# Fitting a minibinder to a MazF family protein

A leucine sits on one of the target's loops, flanked by a glutamine and an arginine, with an aspartate just beyond: a greasy side chain among polar neighbours. It belongs to a MazF family transcriptional regulator from Polyporales, and the sequence here may be just one domain of that protein. Facing it is a 70-residue minibinder.

Target sequence: MSAPLALNHDENVYLTVTITSSSPFAVNPAALVVHPSLTHLGMVGQLRDVQLLSVPRESWPRLQGEVLSALNALDGVRRVDVQDPPRMRAKRGGDEL

Starting design: QSLVWRIYQLFLFYDENFGEITYNKFKNILESHFDSGYKLLIKILKELKQFDGPITEDELKSVLKKYENQ

Modelled complex:
Amino acid sequence: MSAPLALNHDENVYLTVTITSSSPFAVNPAALVVHPSLTHLGMVGQLRDVQLLSVPRESWPRLQGEVLSALNALDGVRRVDVQDPPRMRAKRGGDEL
Amino acid sequence: QSLVWRIYQLFLFYDENFGEITYNKFKNILESHFDSGYKLLIKILKELKQFDGPITEDELKSVLKKYENQ
Repeated sequence: MSAPLALNHDENVYLTVTITSSSPFAVNPAALVVHPSLTHLGMVGQLRDVQLLSVPRESWPRLQGEVLSALNALDGVRRVDVQDPPRMRAKRGGDEL
Repeated sequence: QSLVWRIYQLFLFYDENFGEITYNKFKNILESHFDSGYKLLIKILKELKQFDGPITEDELKSVLKKYENQ
């Protein structure tokens, strides 16, 4: 069992970036940090072609356009997905039904 | 590296870090990582629709086991 990432959804917006296997990002995914607000956190699970990045949540409304534009402009990036904050795992759906 | 393995890795990551995984949420996750016309993915998503409420790891494993050899 590997140590989980310590995500803080209150303080960060998370992005997943899917890259092509032939791109330079397959060897050096930290090169995806093409904006000062970005932090590279590692792979999504064990998927080398899906990388997790973060942006400070307080900055996101102001920066989202330029961050997404910078990432989507990269050759070798197939898609960028913004992750919704989690919903708390609800107990009542299992209990009452 | 197989489709089944990639689907499982995505589920584990989102289940651990992003809260409950509804069918629609998981469908959107998988469609962002695979071509929408991928025949095996379509079959797996059909099987996952049968579950009521959030998808559990055990439910996903039961579906994926059917397709491990494809």

The structures and the changes in binding described here all come from computation, and none has been measured.

In the starting model, the binder's first helix runs past that leucine, the target's Leu47, and on toward the target's Leu7, His9 and Gln83. The second helix meets the target's Val50 and Arg79, both on strands. Each step edits the working design, meaning the best one so far, and is compared with it.

## Step 1: Q9N, E16R and F26L

Problem: What happens when Q9N shortens an amide and E16R reverses a charge in the first helix, while F26L removes a ring from the second?

Solution: The edits are predicted to impair binding severely, and they are dropped. The binder's Gln9 hydrogen-bonds to the backbone of the target's Gln46 and rests against Gln46 and Leu47, whereas Asn9 only grazes Gln46. Arg16 keeps little of Glu16's contact with the target's Pro4, and position 26 has no steady contact either way. The binder's Phe18 newly meets the target's Tyr14. Asparagine may be too short to reach the backbone, though that edit is not tested alone.

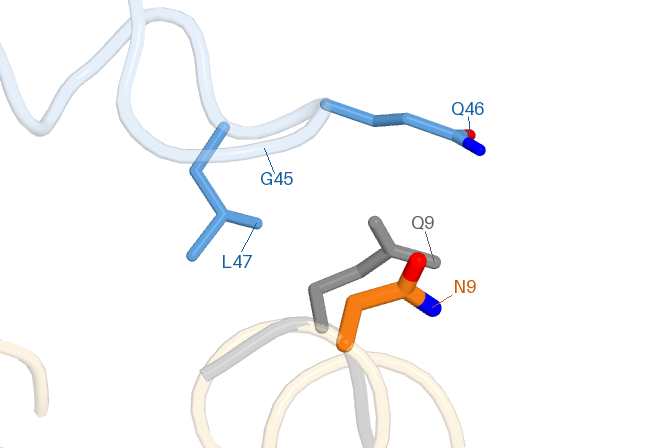
Q9N beside the target's Gly45, Gln46 and Leu47, with the old side chain in gray, the new one in orange and target residues in blue. In every panel, a dashed line is a polar contact in that particular model; only those that persist from model to model count as bonds in the text.

## Step 2: E16D, F18L and D35E

Problem: Each of these stays within its chemical family. How do E16D in the first helix and the loop edits F18L and D35E fare?

Solution: This variant is expected to be a far weaker binder and is set aside. It has no reliable placement on the target, so its contacts cannot be read. In the working design, Phe18 lies against the target's Leu7, His9 and Gln83, Glu16 touches Pro4, and Asp35 makes no lasting contact. Losing the broad aromatic face is a plausible cause, but the edits cannot be separated.

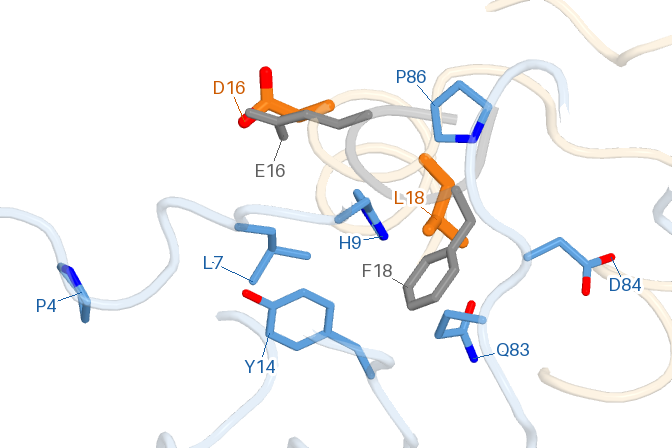
F18L and E16D near the target's Pro4, Leu7, His9 and Gln83.

## Step 3: R6M, D15N and F18Q

Problem: R6M and D15N remove charges from the first helix, and F18Q makes the following loop more polar. What is the net effect?

Solution: The complex is predicted to be strongly destabilized, so the working design stands. Met6 still touches the target's Leu47 but cannot replace Arg6's salt bridge to Asp49. Gln18 keeps contact with the target's Gln83 and hydrogen-bonds to the backbone of Val82, while giving up Leu7 and His9. Position 15 remains off the interface.

The whole binder also shifts. Its Phe13 gains the target's Leu7, Thr16 and Gln83, but its Gln9 loses Gln46 and its Tyr14 loses a hydrogen bond to Gln83. The new contacts apparently fail to pay for the old ones.

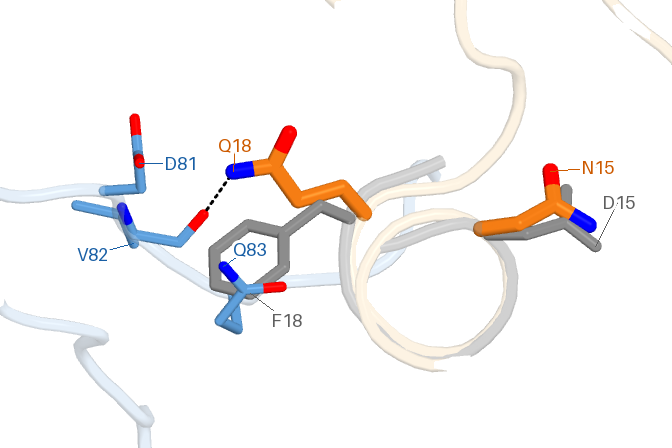
F18Q and D15N with the target's Asp81, Val82 and Gln83, the old binder overlaid on the new pose.

## Step 4: R6Q

Problem: What does R6Q, a neutral amide in place of a positive charge in the first helix, do by itself?

Solution: It is expected to hurt badly and is not kept. No dependable binding arrangement emerges. Arg6 does two jobs, laying its side chain against the target's Leu47 and pairing its charged tip with Asp49. Glutamine is shorter and uncharged. Since methionine also gives up the salt bridge in step 3, charge is probably an important part of what this position supplies.

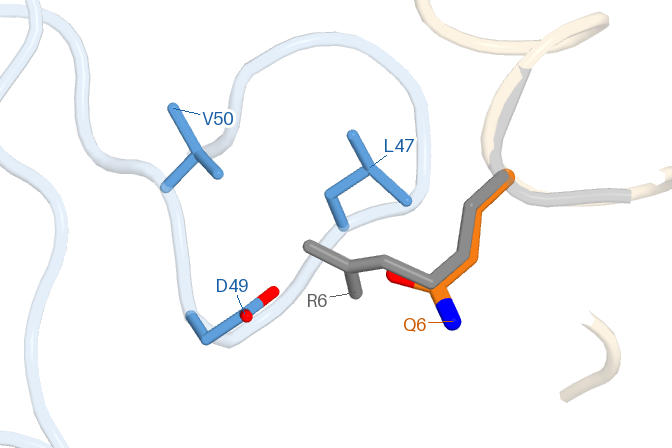
R6Q overlaid on the earlier design's pose, near the target's Leu47, Asp49 and Val50.

## Step 5: S32K

Problem: In the second helix, S32K swaps a small hydroxyl for a long, positive side chain. How does the complex respond?

Solution: The edit is predicted to improve binding, and Lys32 joins the working design. Ser32 touches the target's Arg79 and makes a backbone hydrogen bond with it. Lys32 loses that bond but lies against both Arg79 and Asp81. Its extra reach may explain the gain, perhaps helped by a positive charge near the aspartate, although the model shows no salt bridge.

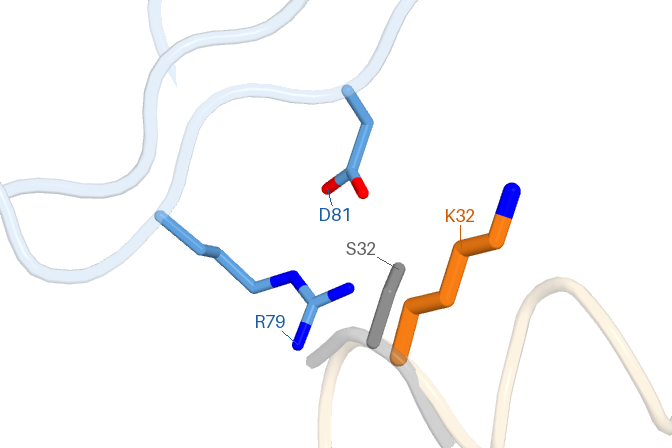
S32K next to the target's Arg79 and Asp81.

## Step 6: L10I

Problem: Does it matter if L10I moves the branch point of a hydrophobic side chain in the first helix?

Solution: It does: L10I is predicted to impair binding, and leucine stays. Both residues touch the target's Leu47, so the contacts do not explain the difference. Isoleucine branches closer to the backbone, which may suit the helix or the local fit less well.

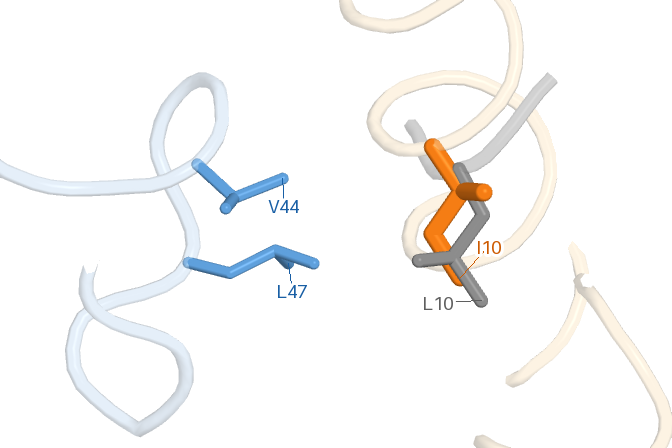
L10I with the target's Val44 and Leu47.

## Step 7: E20D

Problem: What comes of E20D, which shortens an acid in the loop after the first helix?

Solution: Predicted binding is essentially unchanged, and the edit is not adopted. Glu20 touches the target's Arg89 in the starting model but has no steady partner in the working design. Asp20 meets Arg89 and forms a salt bridge with it. An ion pair on a loop may earn little because water already accommodates both charges well.

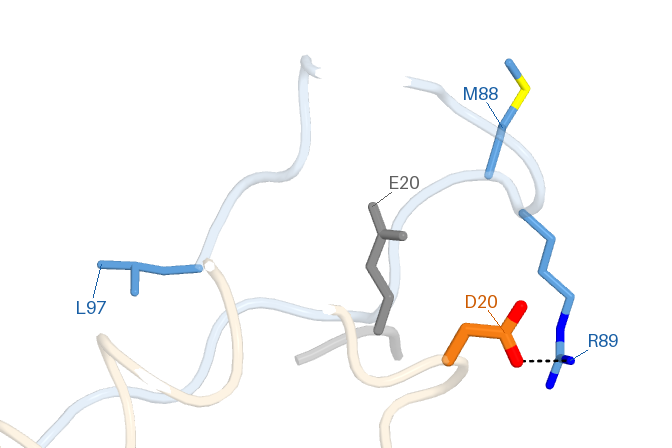
E20D near the target's Met88, Arg89 and Leu97.

## Step 8: W5F

Problem: How does a smaller aromatic ring, W5F, perform early in the first helix?

Solution: It is expected neither to help nor to hurt appreciably, so Trp5 remains for now. Phe5 rests against the target's Gln46 and Leu47 just as tryptophan does. The smaller ring seems to offer enough surface.

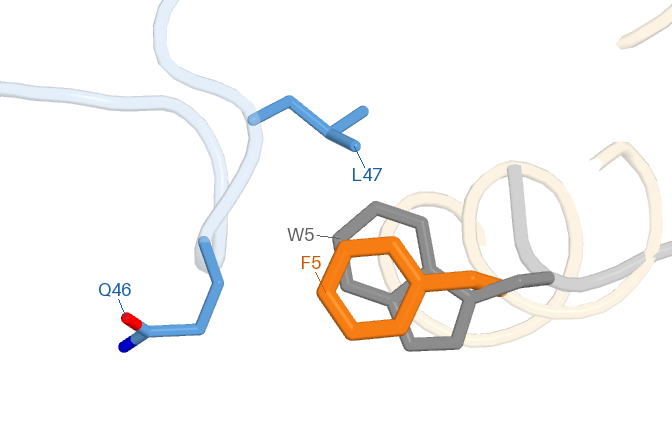
W5F beside the target's Gln46 and Leu47.

## Step 9: D52P

Problem: What follows when D52P puts a rigid proline into a later loop of the binder?

Solution: The complex is predicted to be about as stable as before, and the edit is left out. Neither residue has a lasting contact with the target, which fits the lack of an effect.

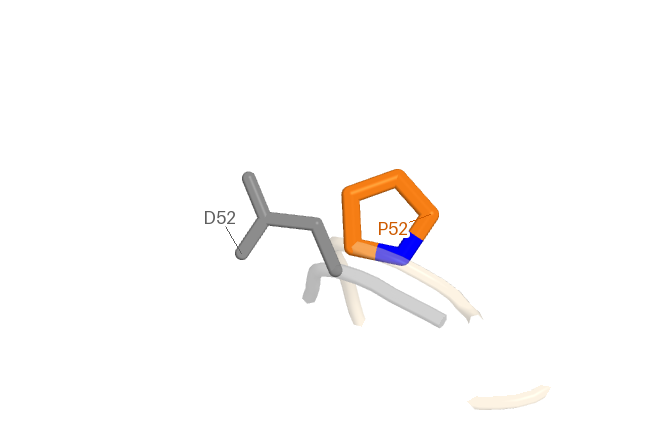
D52P, with no target residue close enough to draw.

## Step 10: R6Q, E16M and E20T

Problem: What if R6Q is combined with E16M and E20T, removing two negative charges along with the positive one?

Solution: The result is expected to be a much weaker binder and is discarded. Its position on the target is uncertain. Glu16 and Glu20 have no steady contacts in the working design, whereas Arg6 engages the target's Leu47 and Asp49. R6Q alone is enough for a large predicted loss in step 4, and these companions do not rescue it.

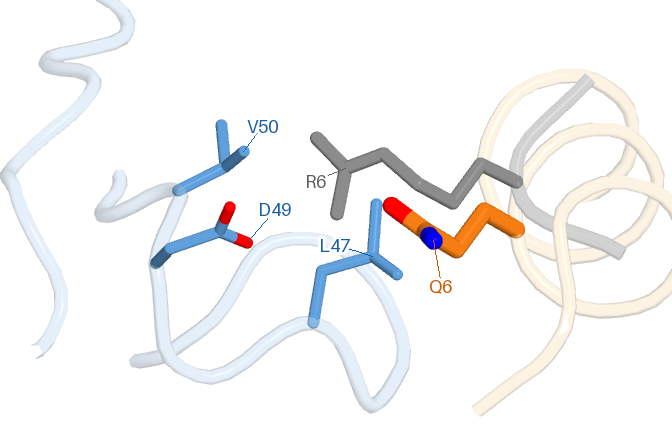
R6Q with the target's Leu47, Asp49 and Val50.

## Step 11: Y14F, K32E and D35H

Problem: Y14F removes a hydroxyl from the first helix, K32E reverses a charge in the second, and D35H alters a loop. Where does that leave the design?

Solution: Together they are predicted to destabilize the complex, and none is retained. Phe14 still touches the target's Gln83 but lacks tyrosine's hydrogen bond to it. Glu32 makes its own hydrogen bond to Gln83 and a backbone one with Arg79, yet it brings a negative charge up against the target's Asp81. Position 35 stays out of contact, and the binder's Phe13 gains the target's Gly45. Charge repulsion and the missing hydroxyl could both contribute.

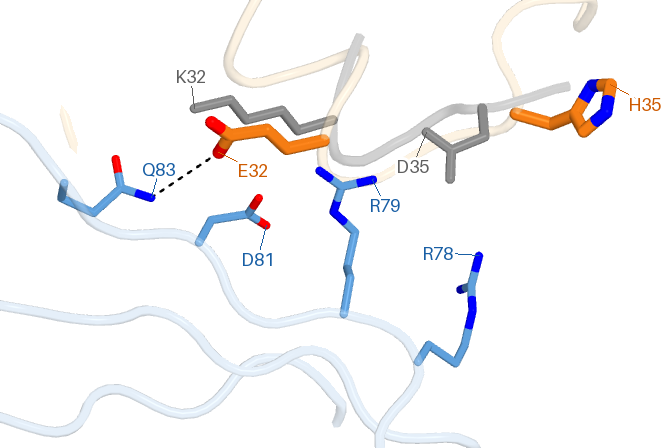
K32E and D35H near the target's Arg78, Arg79, Asp81 and Gln83.

## Step 12: F13M, Y14K and N17Q

Problem: In the first helix, F13M and Y14K replace rings with flexible chains, and N17Q lengthens an amide. What is the outcome?

Solution: A large loss of binding is predicted, and the working design carries on unchanged. The variant finds no convincing pose. All the replaced residues work at the interface: Phe13 lies against the target's Val44 and Leu52, Tyr14 hydrogen-bonds to Gln83, and Asn17 touches Leu7 and makes a backbone hydrogen bond with His9. Flexible chains may fill these spaces poorly, but no single edit can be blamed.

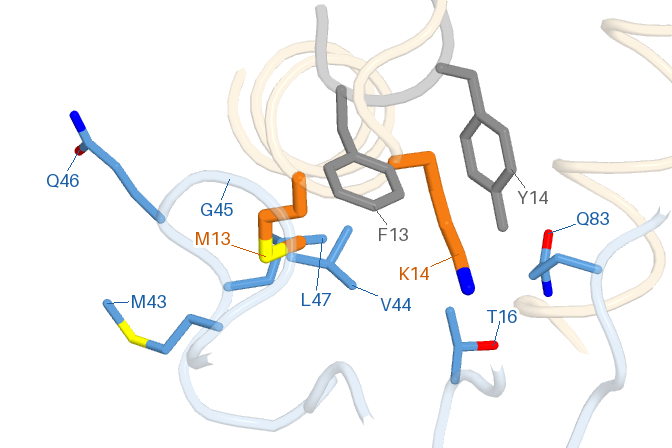
F13M and Y14K overlaid on the earlier design's pose, with target residues including Val44, Leu47 and Gln83.

## Step 13: Y14H, E20Q and K32I

Problem: How does the binder take a smaller ring from Y14H, along with the loss of charges through E20Q and K32I?

Solution: This combination is expected to hurt severely and is dropped. The model cannot place it with confidence. Histidine may fall short of the target's Gln83, which Tyr14 reaches, and isoleucine lacks the length and charge that Lys32 brings to Arg79 and Asp81. Glu20 has no steady contact to lose. Each edit's share is unknown.

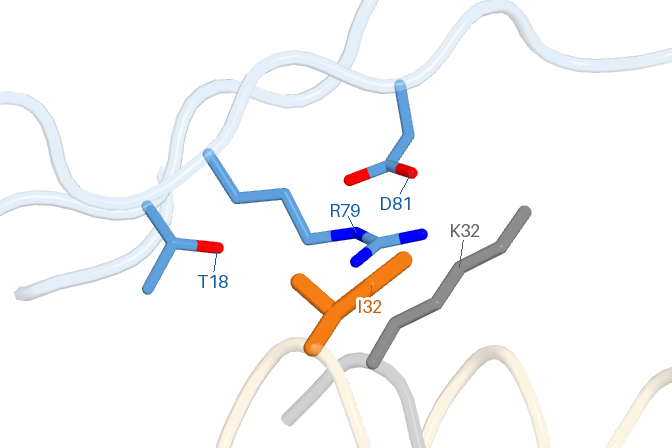
K32I beside the target's Thr18, Arg79 and Asp81.

## Step 14: F13V

Problem: F13V keeps a first-helix position hydrophobic but makes it smaller. Does size matter here?

Solution: F13V is predicted to impair binding greatly, so phenylalanine stays. The variant has no trustworthy pose. Phe13 spans the target's Val44, on a loop, and Leu52, on a strand, and valine is probably too short to cover this nonpolar patch. It is also a poorer helix former.

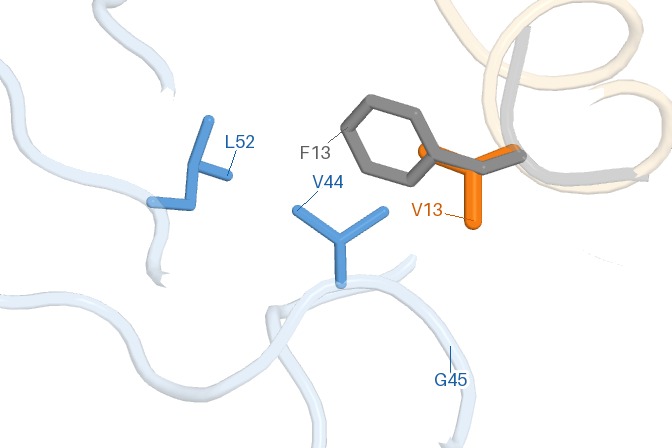
F13V with the target's Val44, Gly45 and Leu52.

## Step 15: N17D

Problem: At the end of the first helix, what is the effect of N17D, which keeps the shape and adds a negative charge?

Solution: The edit is predicted to destabilize the complex sharply and is not taken forward. No clear bound arrangement is found. Asn17 sits against the target's Leu7 and makes a backbone hydrogen bond with His9. Aspartate is costlier to pull out of water and its side chain cannot donate a hydrogen bond, either of which could matter so close to the target.

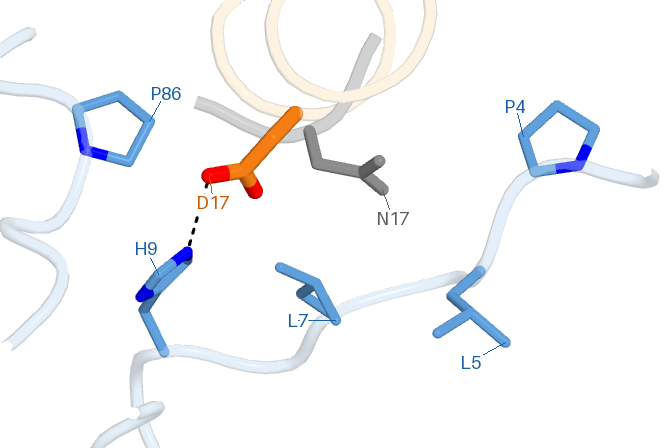
N17D among the target's Pro4, Leu5, Leu7, His9 and Pro86.

## Step 16: L3M, W5F and E31H

Problem: What happens when W5F returns, now with L3M in the first helix and E31H in the second?

Solution: This variant is expected to be a stronger binder, and it becomes the working design with all three edits. Phe5 touches the target's Gln46 but no longer Leu47, and positions 3 and 31 have no steady contacts before or after. The contacts therefore leave the gain unexplained. W5F alone is neutral in step 8, which points to the other edits or to the combination.

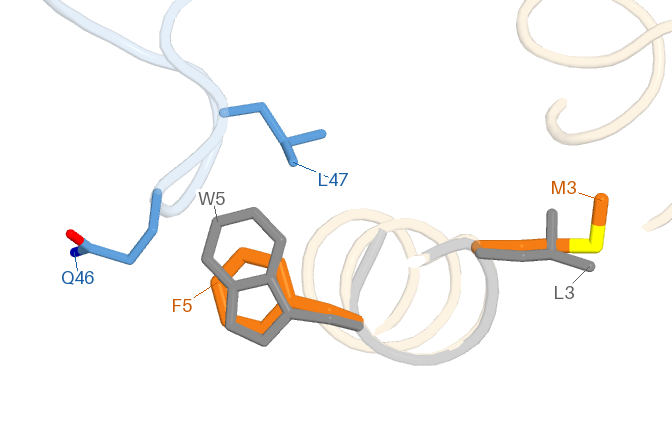
W5F and L3M near the target's Gln46 and Leu47.

## Step 17: I21V

Problem: Does trimming a carbon from a loop residue with I21V change anything?

Solution: Predicted binding hardly moves, and Ile21 is kept. Neither side chain contacts the target steadily, and the binder seems to tolerate the smaller one.

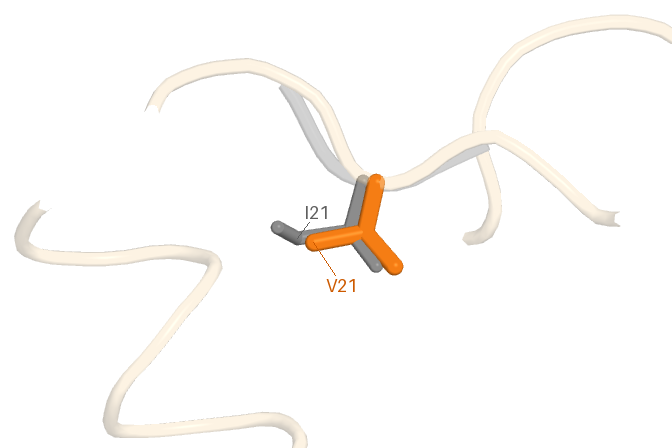
I21V, with no target residue near enough to show.

## What this target wants

The best design overall comes from step 16 and carries L3M, W5F, E31H and S32K. It is predicted to bind far better than the starting design, with a confidently modelled interface.

Final design: QSMVFRIYQLFLFYDENFGEITYNKFKNILHKHFDSGYKLLIKILKELKQFDGPITEDELKSVLKKYENQ

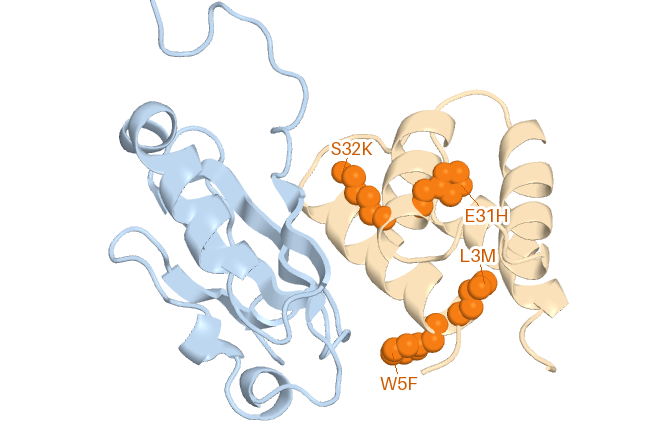
The final complex, with the target in pale blue, the binder in pale orange and side chains that differ from the start as orange spheres.

The predictions favor keeping the core of the first helix. Position 6 wants a long, positive side chain that touches the target's Leu47 and pairs with Asp49. Position 10 prefers leucine to isoleucine against Leu47, position 13 wants a large ring across Val44 and Leu52, and position 17 prefers neutral asparagine to aspartate beside Leu7 and His9. Position 5 accepts tryptophan or phenylalanine.

The models also support Gln9 reaching the backbone of the target's Gln46, Tyr14 hydrogen-bonding to Gln83, and Phe18 covering Leu7, His9 and Gln83, though these are only changed alongside other edits. In the second helix, lysine is favored at position 32, next to the target's Arg79 and Asp81, while His33 touches Val50 and is never varied.

The predictions argue against neutralizing Arg6, shrinking Phe13 or putting an acid at position 17, and more tentatively against an acid facing the target's Asp81. They offer little reward for an added salt bridge to the target's Arg89.